Design review of a minibinder against a Mesorhizobium DNA primase/polymerase

The target was the bifunctional DNA primase/polymerase from an unclassified Mesorhizobium, possibly a single domain of it.

Target sequence: MMNMLDGALLLATEHKFRVLPVKPPAWGGPSIGKVPLIKDWVRLATTNADQIEKWWSQWPDANIGIATGKESGIFVLDVDVATGGLESAQQLFRQSAWPKVPIVRTGSGGLHFYFGYDGSFPLRNSASELAPGLDVRCEGGYVVAPPSLHASGTRYEWTN

Starting binder sequence: MTKEEKPAYKIAQGIVQEKGFPLRERIKQAYDYLKDVGIEKEEIKEFLINEVKIKKKDIEFLK

All structures and binding effects described here came from computation, and none was measured.

Round 1 set E18D/Q29R against the starting design, and the prediction was much weaker binding. Binder E18, in the loop after helix 1, had rested against target P102 and F115. Binder Q29, in helix 2, had lain against target P99 and K100 and hydrogen-bonded to the K100 backbone. The variant could not be placed reliably on the target, so its contacts offered no way to divide the blame. The start remained the working design.

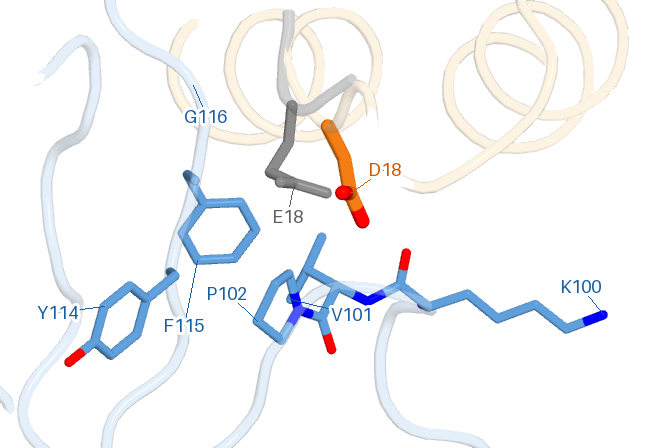
E18D laid onto the earlier design's pose near target P102, F115 and G116, with the old side chain gray, the new one orange and target residues blue. These views use one predicted model apiece and draw its polar contacts as dashes; the text counts only contacts that most of the models share.

Round 2, Q13V/Y33S, seemed to hurt predicted binding badly and was dropped. Binder Q13, in helix 1, had hydrogen-bonded to target S120 and touched F121, while binder Y33, in helix 2, had met target F93 and hydrogen-bonded to the L92 backbone. No trustworthy pose emerged. Valine has no polar side-chain group and serine lacks tyrosine's reach, so either mutation could have been responsible.

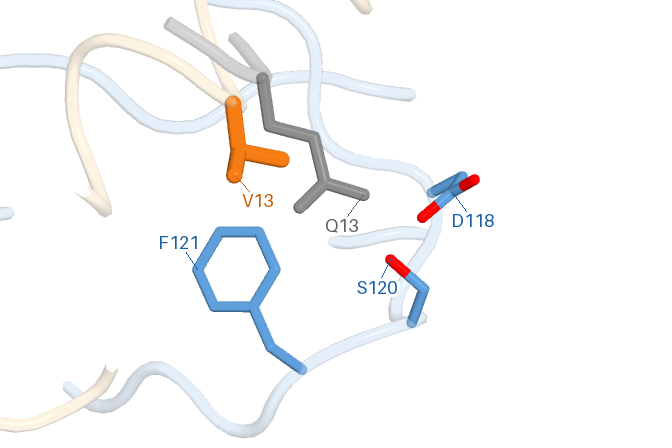
Q13V beside target D118, S120 and F121.

As a result of Y33N/V37Q in round 3, predicted affinity decreased. Binder N33 only grazed target L92 and F93. Further along helix 2, Q37 exchanged valine's contact with target R94 for hydrogen bonds to the backbone of Q91 and L92. These bonds, and a few gains elsewhere, apparently did not make up for the lost aromatic packing, and the pair was rejected.

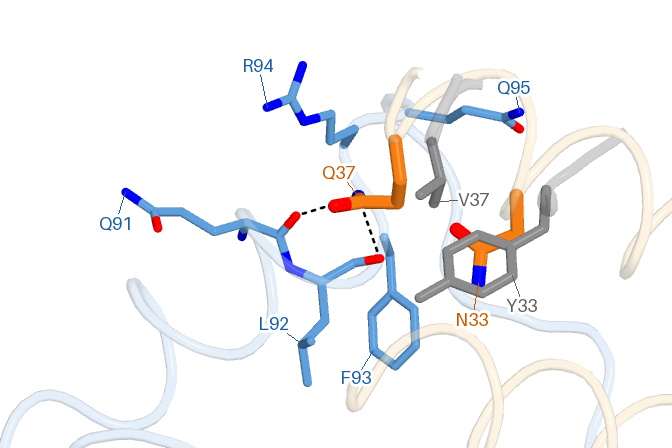
Y33N/V37Q beside target Q91, L92, F93 and R94.

Round 4 considered E18D alone. Relative to the working design, predicted affinity was sharply lowered, again without a dependable pose. This mutation was therefore sufficient for a setback like that of round 1. Aspartate keeps glutamate's charge on a shorter arm, which may have held the carboxylate too close to the nonpolar target residues P102 and F115. E18 stayed.

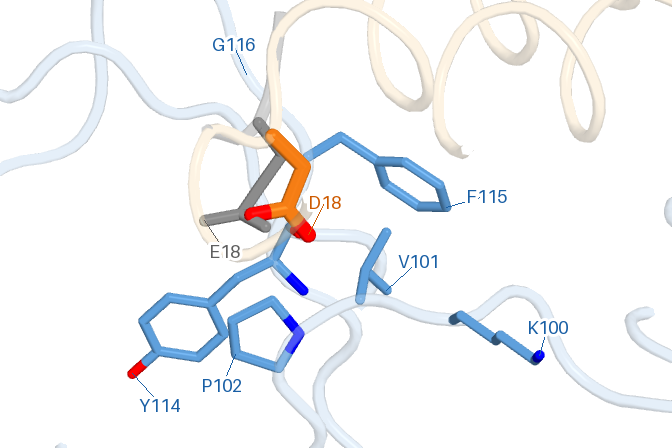
E18D laid onto the earlier design's pose, with target K100, P102, Y114 and F115 around it.

Swapping in D36E/V37P in round 5 gave a weaker predicted binder. Binder E36 turned aspartate's simple contact with target R94 into a salt bridge, and binder Y33 gained a backbone hydrogen bond to R94, but P37 kept no consistent hold on the target. Proline may have distorted helix 2 by enough to outweigh the new charge pair. Neither mutation was kept.

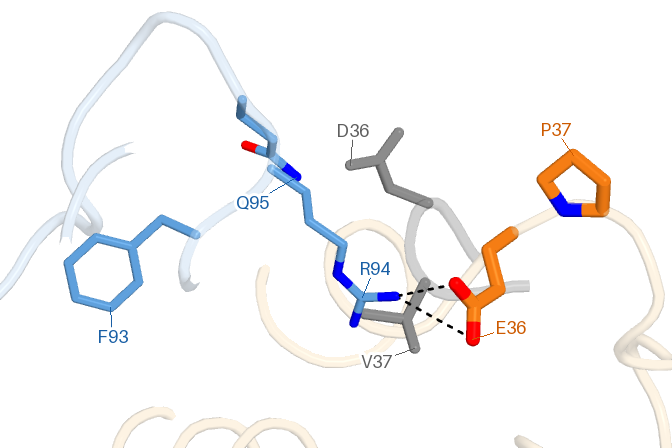
D36E/V37P near target F93, R94 and Q95.

What E18Y/F21Y did in round 6 was boost predicted binding. Binder Y18 retained the contacts with target P102 and F115 and added I74 and G116. In the same loop, F21 had touched only target K100, whereas Y21 extended across V101 and P102 too. Broader coverage of this largely nonpolar patch plausibly explained the gain, even though binder V37 lost its contact with target R94. Both tyrosines entered the working design.

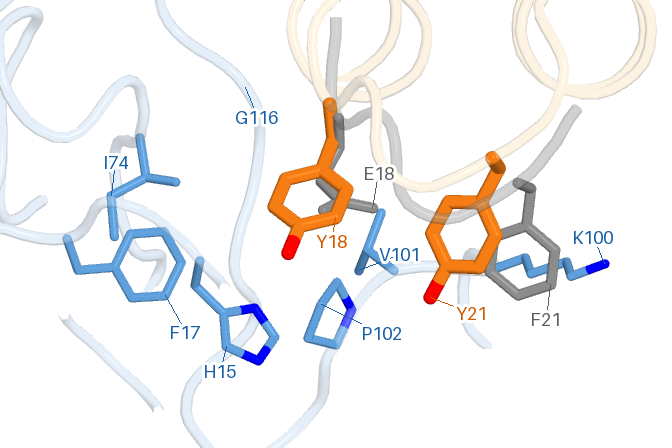
E18Y/F21Y among target I74, K100, V101, P102 and G116.

In round 7, I11L/Q29R versus the new working design came out much weaker in the prediction. Binder L11, in helix 1, met target L92, F93 and F115 just as isoleucine had. Binder R29 kept its hold on target K100 but lost P99, while binder Y21 came away from K100 and V101, and binder P7 from L130. A long, positive arginine beside the target's lysine may have displaced the neighboring loop, although a cost from leucine could not be excluded. The pair was set aside.

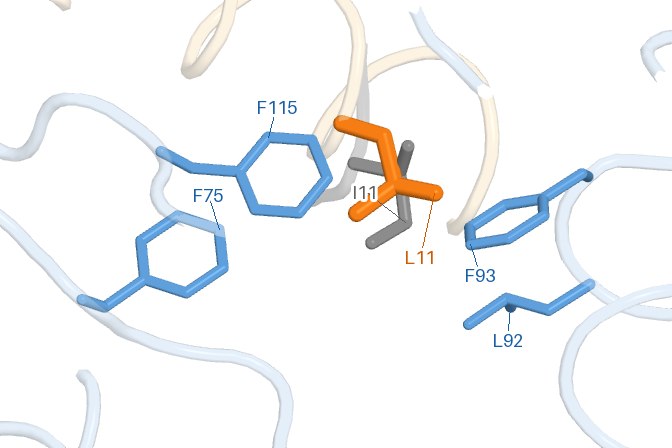
I11L among target F75, L92, F93 and F115.

Round 8, Q17D/Q29R, appeared to do heavy damage to modelled binding and was discarded. Binder Q17, late in helix 1, had hydrogen-bonded to the side chain and backbone of target D118. D17 still touched target G116, but lost those bonds and placed a negative charge near D118. Binder Q13 also lost its bond to target S120. With R29 present, binder Y21 again left target K100 and V101, so charge repulsion was plausible at both mutated sites.

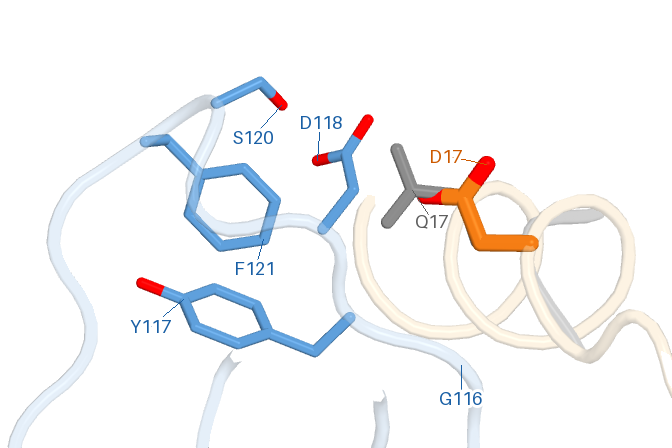
Q17D beside target G116, D118 and S120.

With Y21K/V37A in round 9, predicted affinity decreased steeply. Binder K21 hydrogen-bonded to the backbone of target K100 but gave up the ring's packing across K100, V101 and P102, and binder E25 lost its salt bridge to K100. Position 37 only brushed target R94 as either valine or alanine. Replacing the ring with a positive charge was thus the likelier cause, and the working design stood.

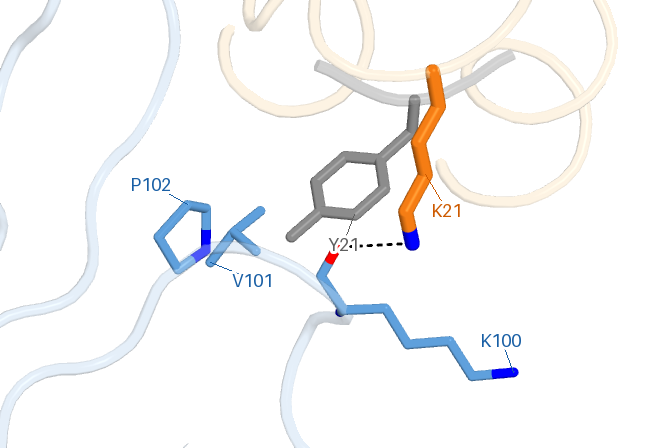
Y21K beside target K100, V101 and P102.

Round 10 considered P7A, which raised the computed affinity relative to the working design. Binder P7, early in helix 1, had leaned on target L130, whereas alanine only skimmed L92 and L130. The new contacts lay elsewhere: binder K3 reached target L130 and hydrogen-bonded to the E129 backbone, and binder V37 regained target R94. Removing proline may have let the start of the helix settle more favorably. A7 was carried forward.

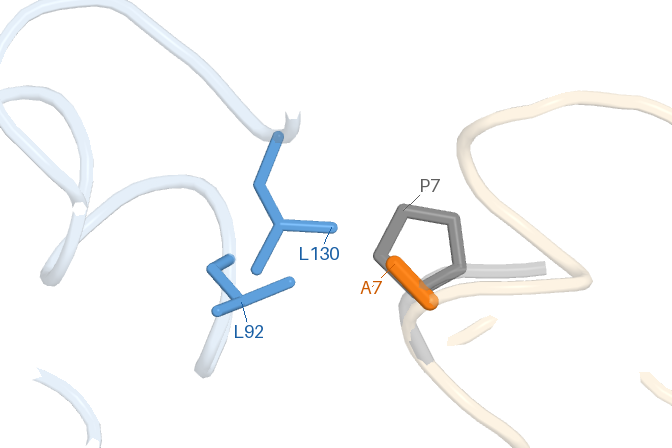
P7A near target L92 and L130.

Once G14P/Y18H was swapped in for round 11, the design ended up a far weaker predicted binder, with no credible pose. Binder G14, in helix 1, had formed a backbone-to-backbone hydrogen bond with target G116, a close approach that suits a residue without a side chain. Proline would probably crowd that spot and disturb the helix. Histidine's effect on the contacts binder Y18 had made with target I74, P102, F115 and G116 could not be separated out. Both were rejected.

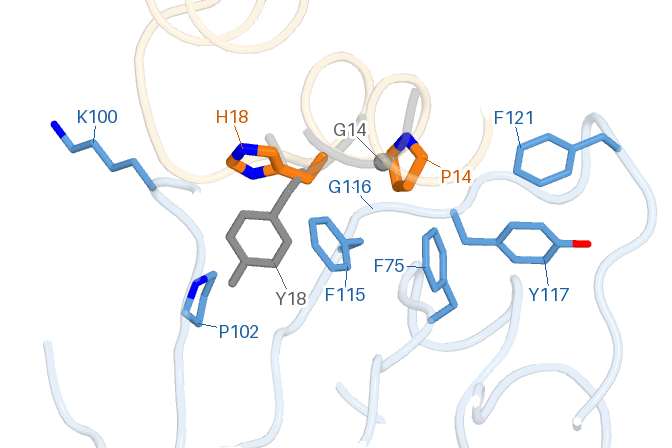
G14P/Y18H laid onto the earlier design's pose near target P102, F115, G116 and F121.

The effect of Y18G/Q29S in round 12 was to boost predicted binding. Binder G18 gave up tyrosine's packing and retained only a faint contact with target G116. Binder S29 lost target P99 but preserved the contact and backbone hydrogen bond with K100. Around them, binder I15 reached target V101, binder K19 hydrogen-bonded to the backbone of target H15, and binder Y21 bonded to target N160. Binder K3 lost its recent contacts, and binder K10 left target L123. Smaller residues may have allowed the loop to seat differently, though neither could be credited alone. Both joined the working design.

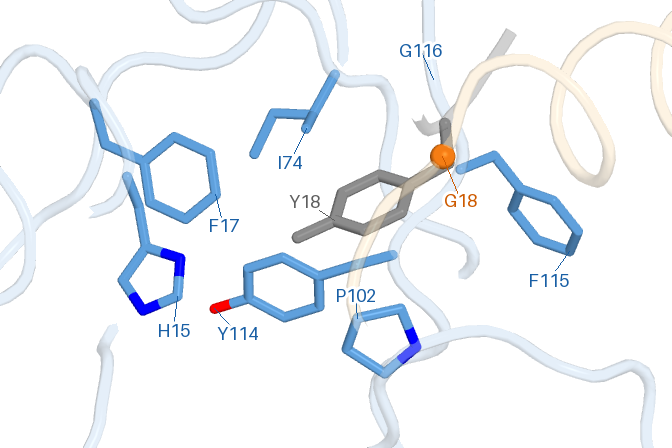
Y18G near target H15, I74, P102, F115 and G116.

For round 13, A7D/V37F versus the working design was about equivalent in predicted binding. Binder D7 made fuller contact with target L130 than alanine had, while binder F37, like valine, scarcely reached target R94. Both positions seemed to lie at the margin of the interface, where added charge or bulk counted for little. The working design was unchanged.

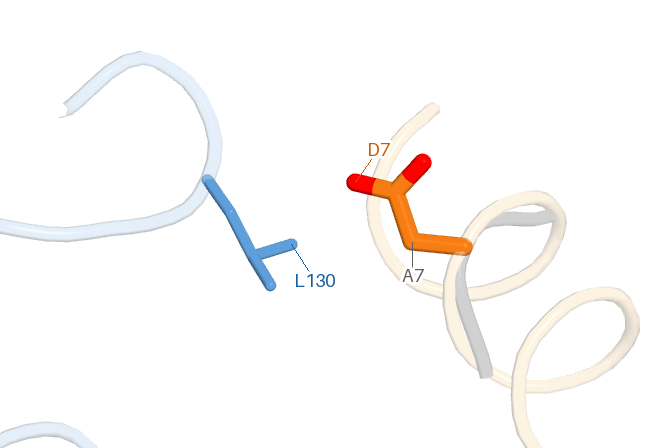
A7D beside target L130.

Round 14, K19F/R26D, seemed to hurt predicted binding severely, and the variant's position on the target was uncertain. Phenylalanine could not supply the side-chain hydrogen bond that binder K19 had offered the backbone of target H15. Binder R26, in helix 2, had hardly touched target K100, but reversing its charge might have unsettled the binder itself. The cause remained unresolved, and neither mutation was adopted.

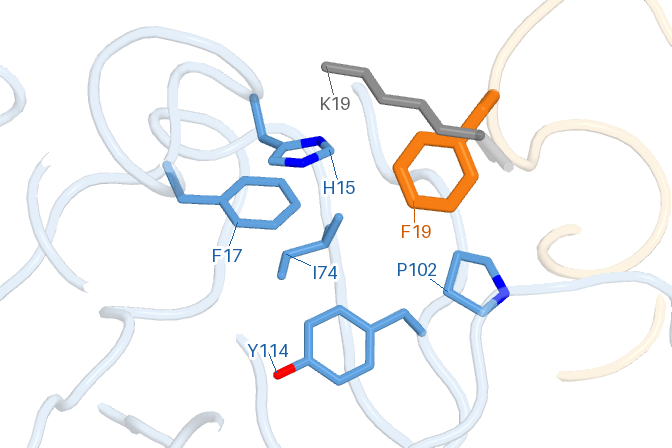
K19F near target H15, F17 and I74.

Following Q17K in round 15, predicted affinity held roughly steady. Binder K17 kept the contact with target G116 and replaced glutamine's hydrogen bond to D118 with a salt bridge. This looked like an even trade, perhaps because an exposed charge pair gains little over a neutral hydrogen bond in water. Q17 was retained.

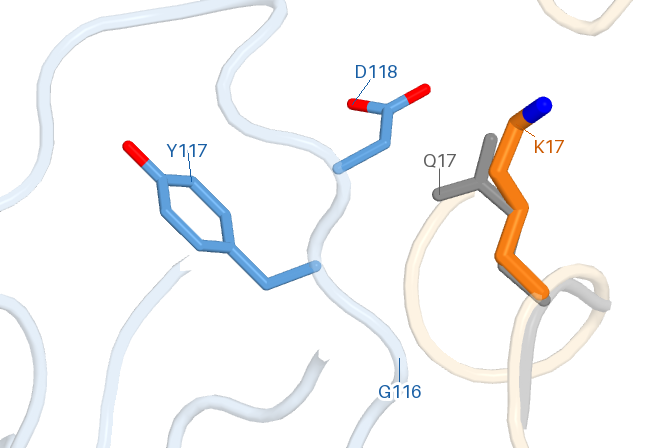
Q17K beside target G116, Y117 and D118.

Round 16 considered G18Y/S29R, and predicted affinity was greatly lowered relative to the working design. Binder Y18 recovered broad packing against target I74, P102, F115 and G116, and binder R29 held K100 as serine had. However, the pose shifted. Despite some new contacts along helix 1, binder I15 lost target P99 and V101, and binder K10 lost F121. The variant differed from the round 10 design only in having arginine for glutamine at 29, which made arginine the main suspect. It was not kept.

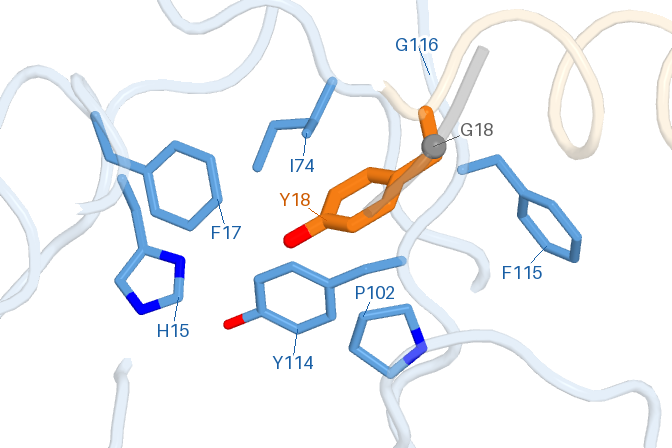
G18Y among target F17, I74, P102, F115 and G116.

Swapping in Y21F/E25K in round 17 left the design predicted to bind much like the working design. Binder F21 stayed against target K100 and V101 but lost the hydrogen bond to N160, suggesting that the ring mattered more than its hydroxyl. Position 25, in helix 2, was only marginally in contact with target K100 whichever charge it carried. Neither mutation was taken up.

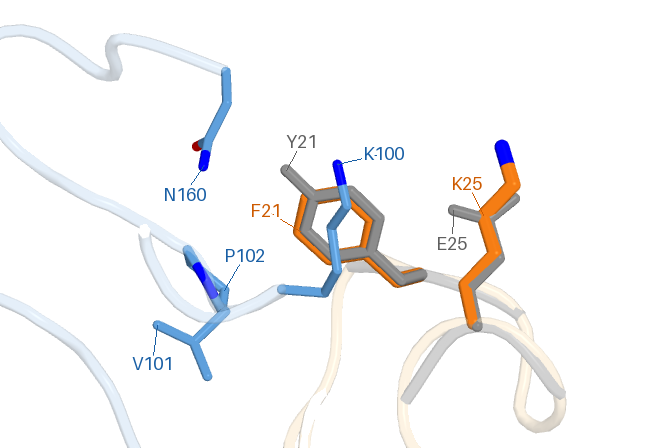
Y21F/E25K near target K100, V101, P102 and N160.

The best design overall was the one from round 12, carrying P7A/E18G/F21Y/Q29S. It was predicted to bind far more strongly than the start, with a confidently modelled interface.

Final binder sequence: MTKEEKAAYKIAQGIVQGKGYPLRERIKSAYDYLKDVGIEKEEIKEFLINEVKIKKKDIEFLK

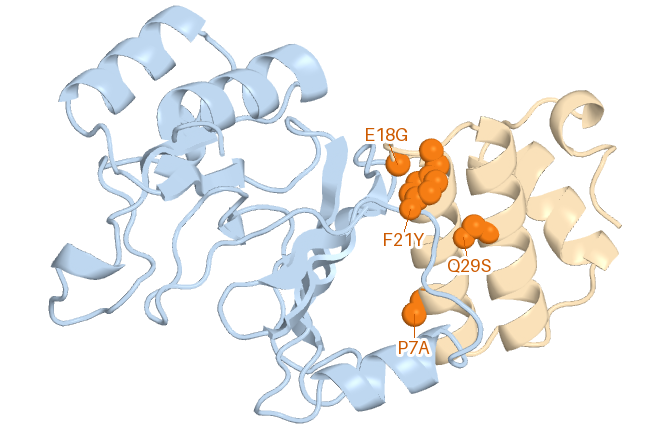
The whole final complex, with the target pale blue, the binder pale orange and the side chains that differ from the start shown as orange spheres.

The predictions favored a binder whose helix 1 presented nonpolar I11 and I15 to target L92, P99, V101 and F115, with G14 close enough to bond to the G116 backbone. Along the same helix, binder K10 lay against target F121, polar Q13 bonded to target S120, and position 17 suited a glutamine or lysine facing target D118. In the binder's loop, the favored arrangement had glycine at 18, K19 bonding to the target H15 backbone, and an aromatic ring at 21 over target K100 and V101. In helix 2, it had a small, neutral hydrogen-bonding residue at 29 for the target K100 backbone, aromatic Y33 against target F93, and D36 beside target R94 and S96. Several of these preferences rested on paired mutations, and I15 and K10 were never varied. Binder positions 7, 25 and 37 looked fairly tolerant, although alanine was preferred to proline at 7.

The clearest thing to avoid was aspartate at binder position 18, which was predicted to be very costly on its own. Arginine at 29 accompanied a large predicted loss every time it appeared. On the evidence of paired mutations, the predictions also disfavored aspartate at 17, lysine at 21, proline at 14 or 37, small polar replacements for Y33, and the K19F/R26D combination.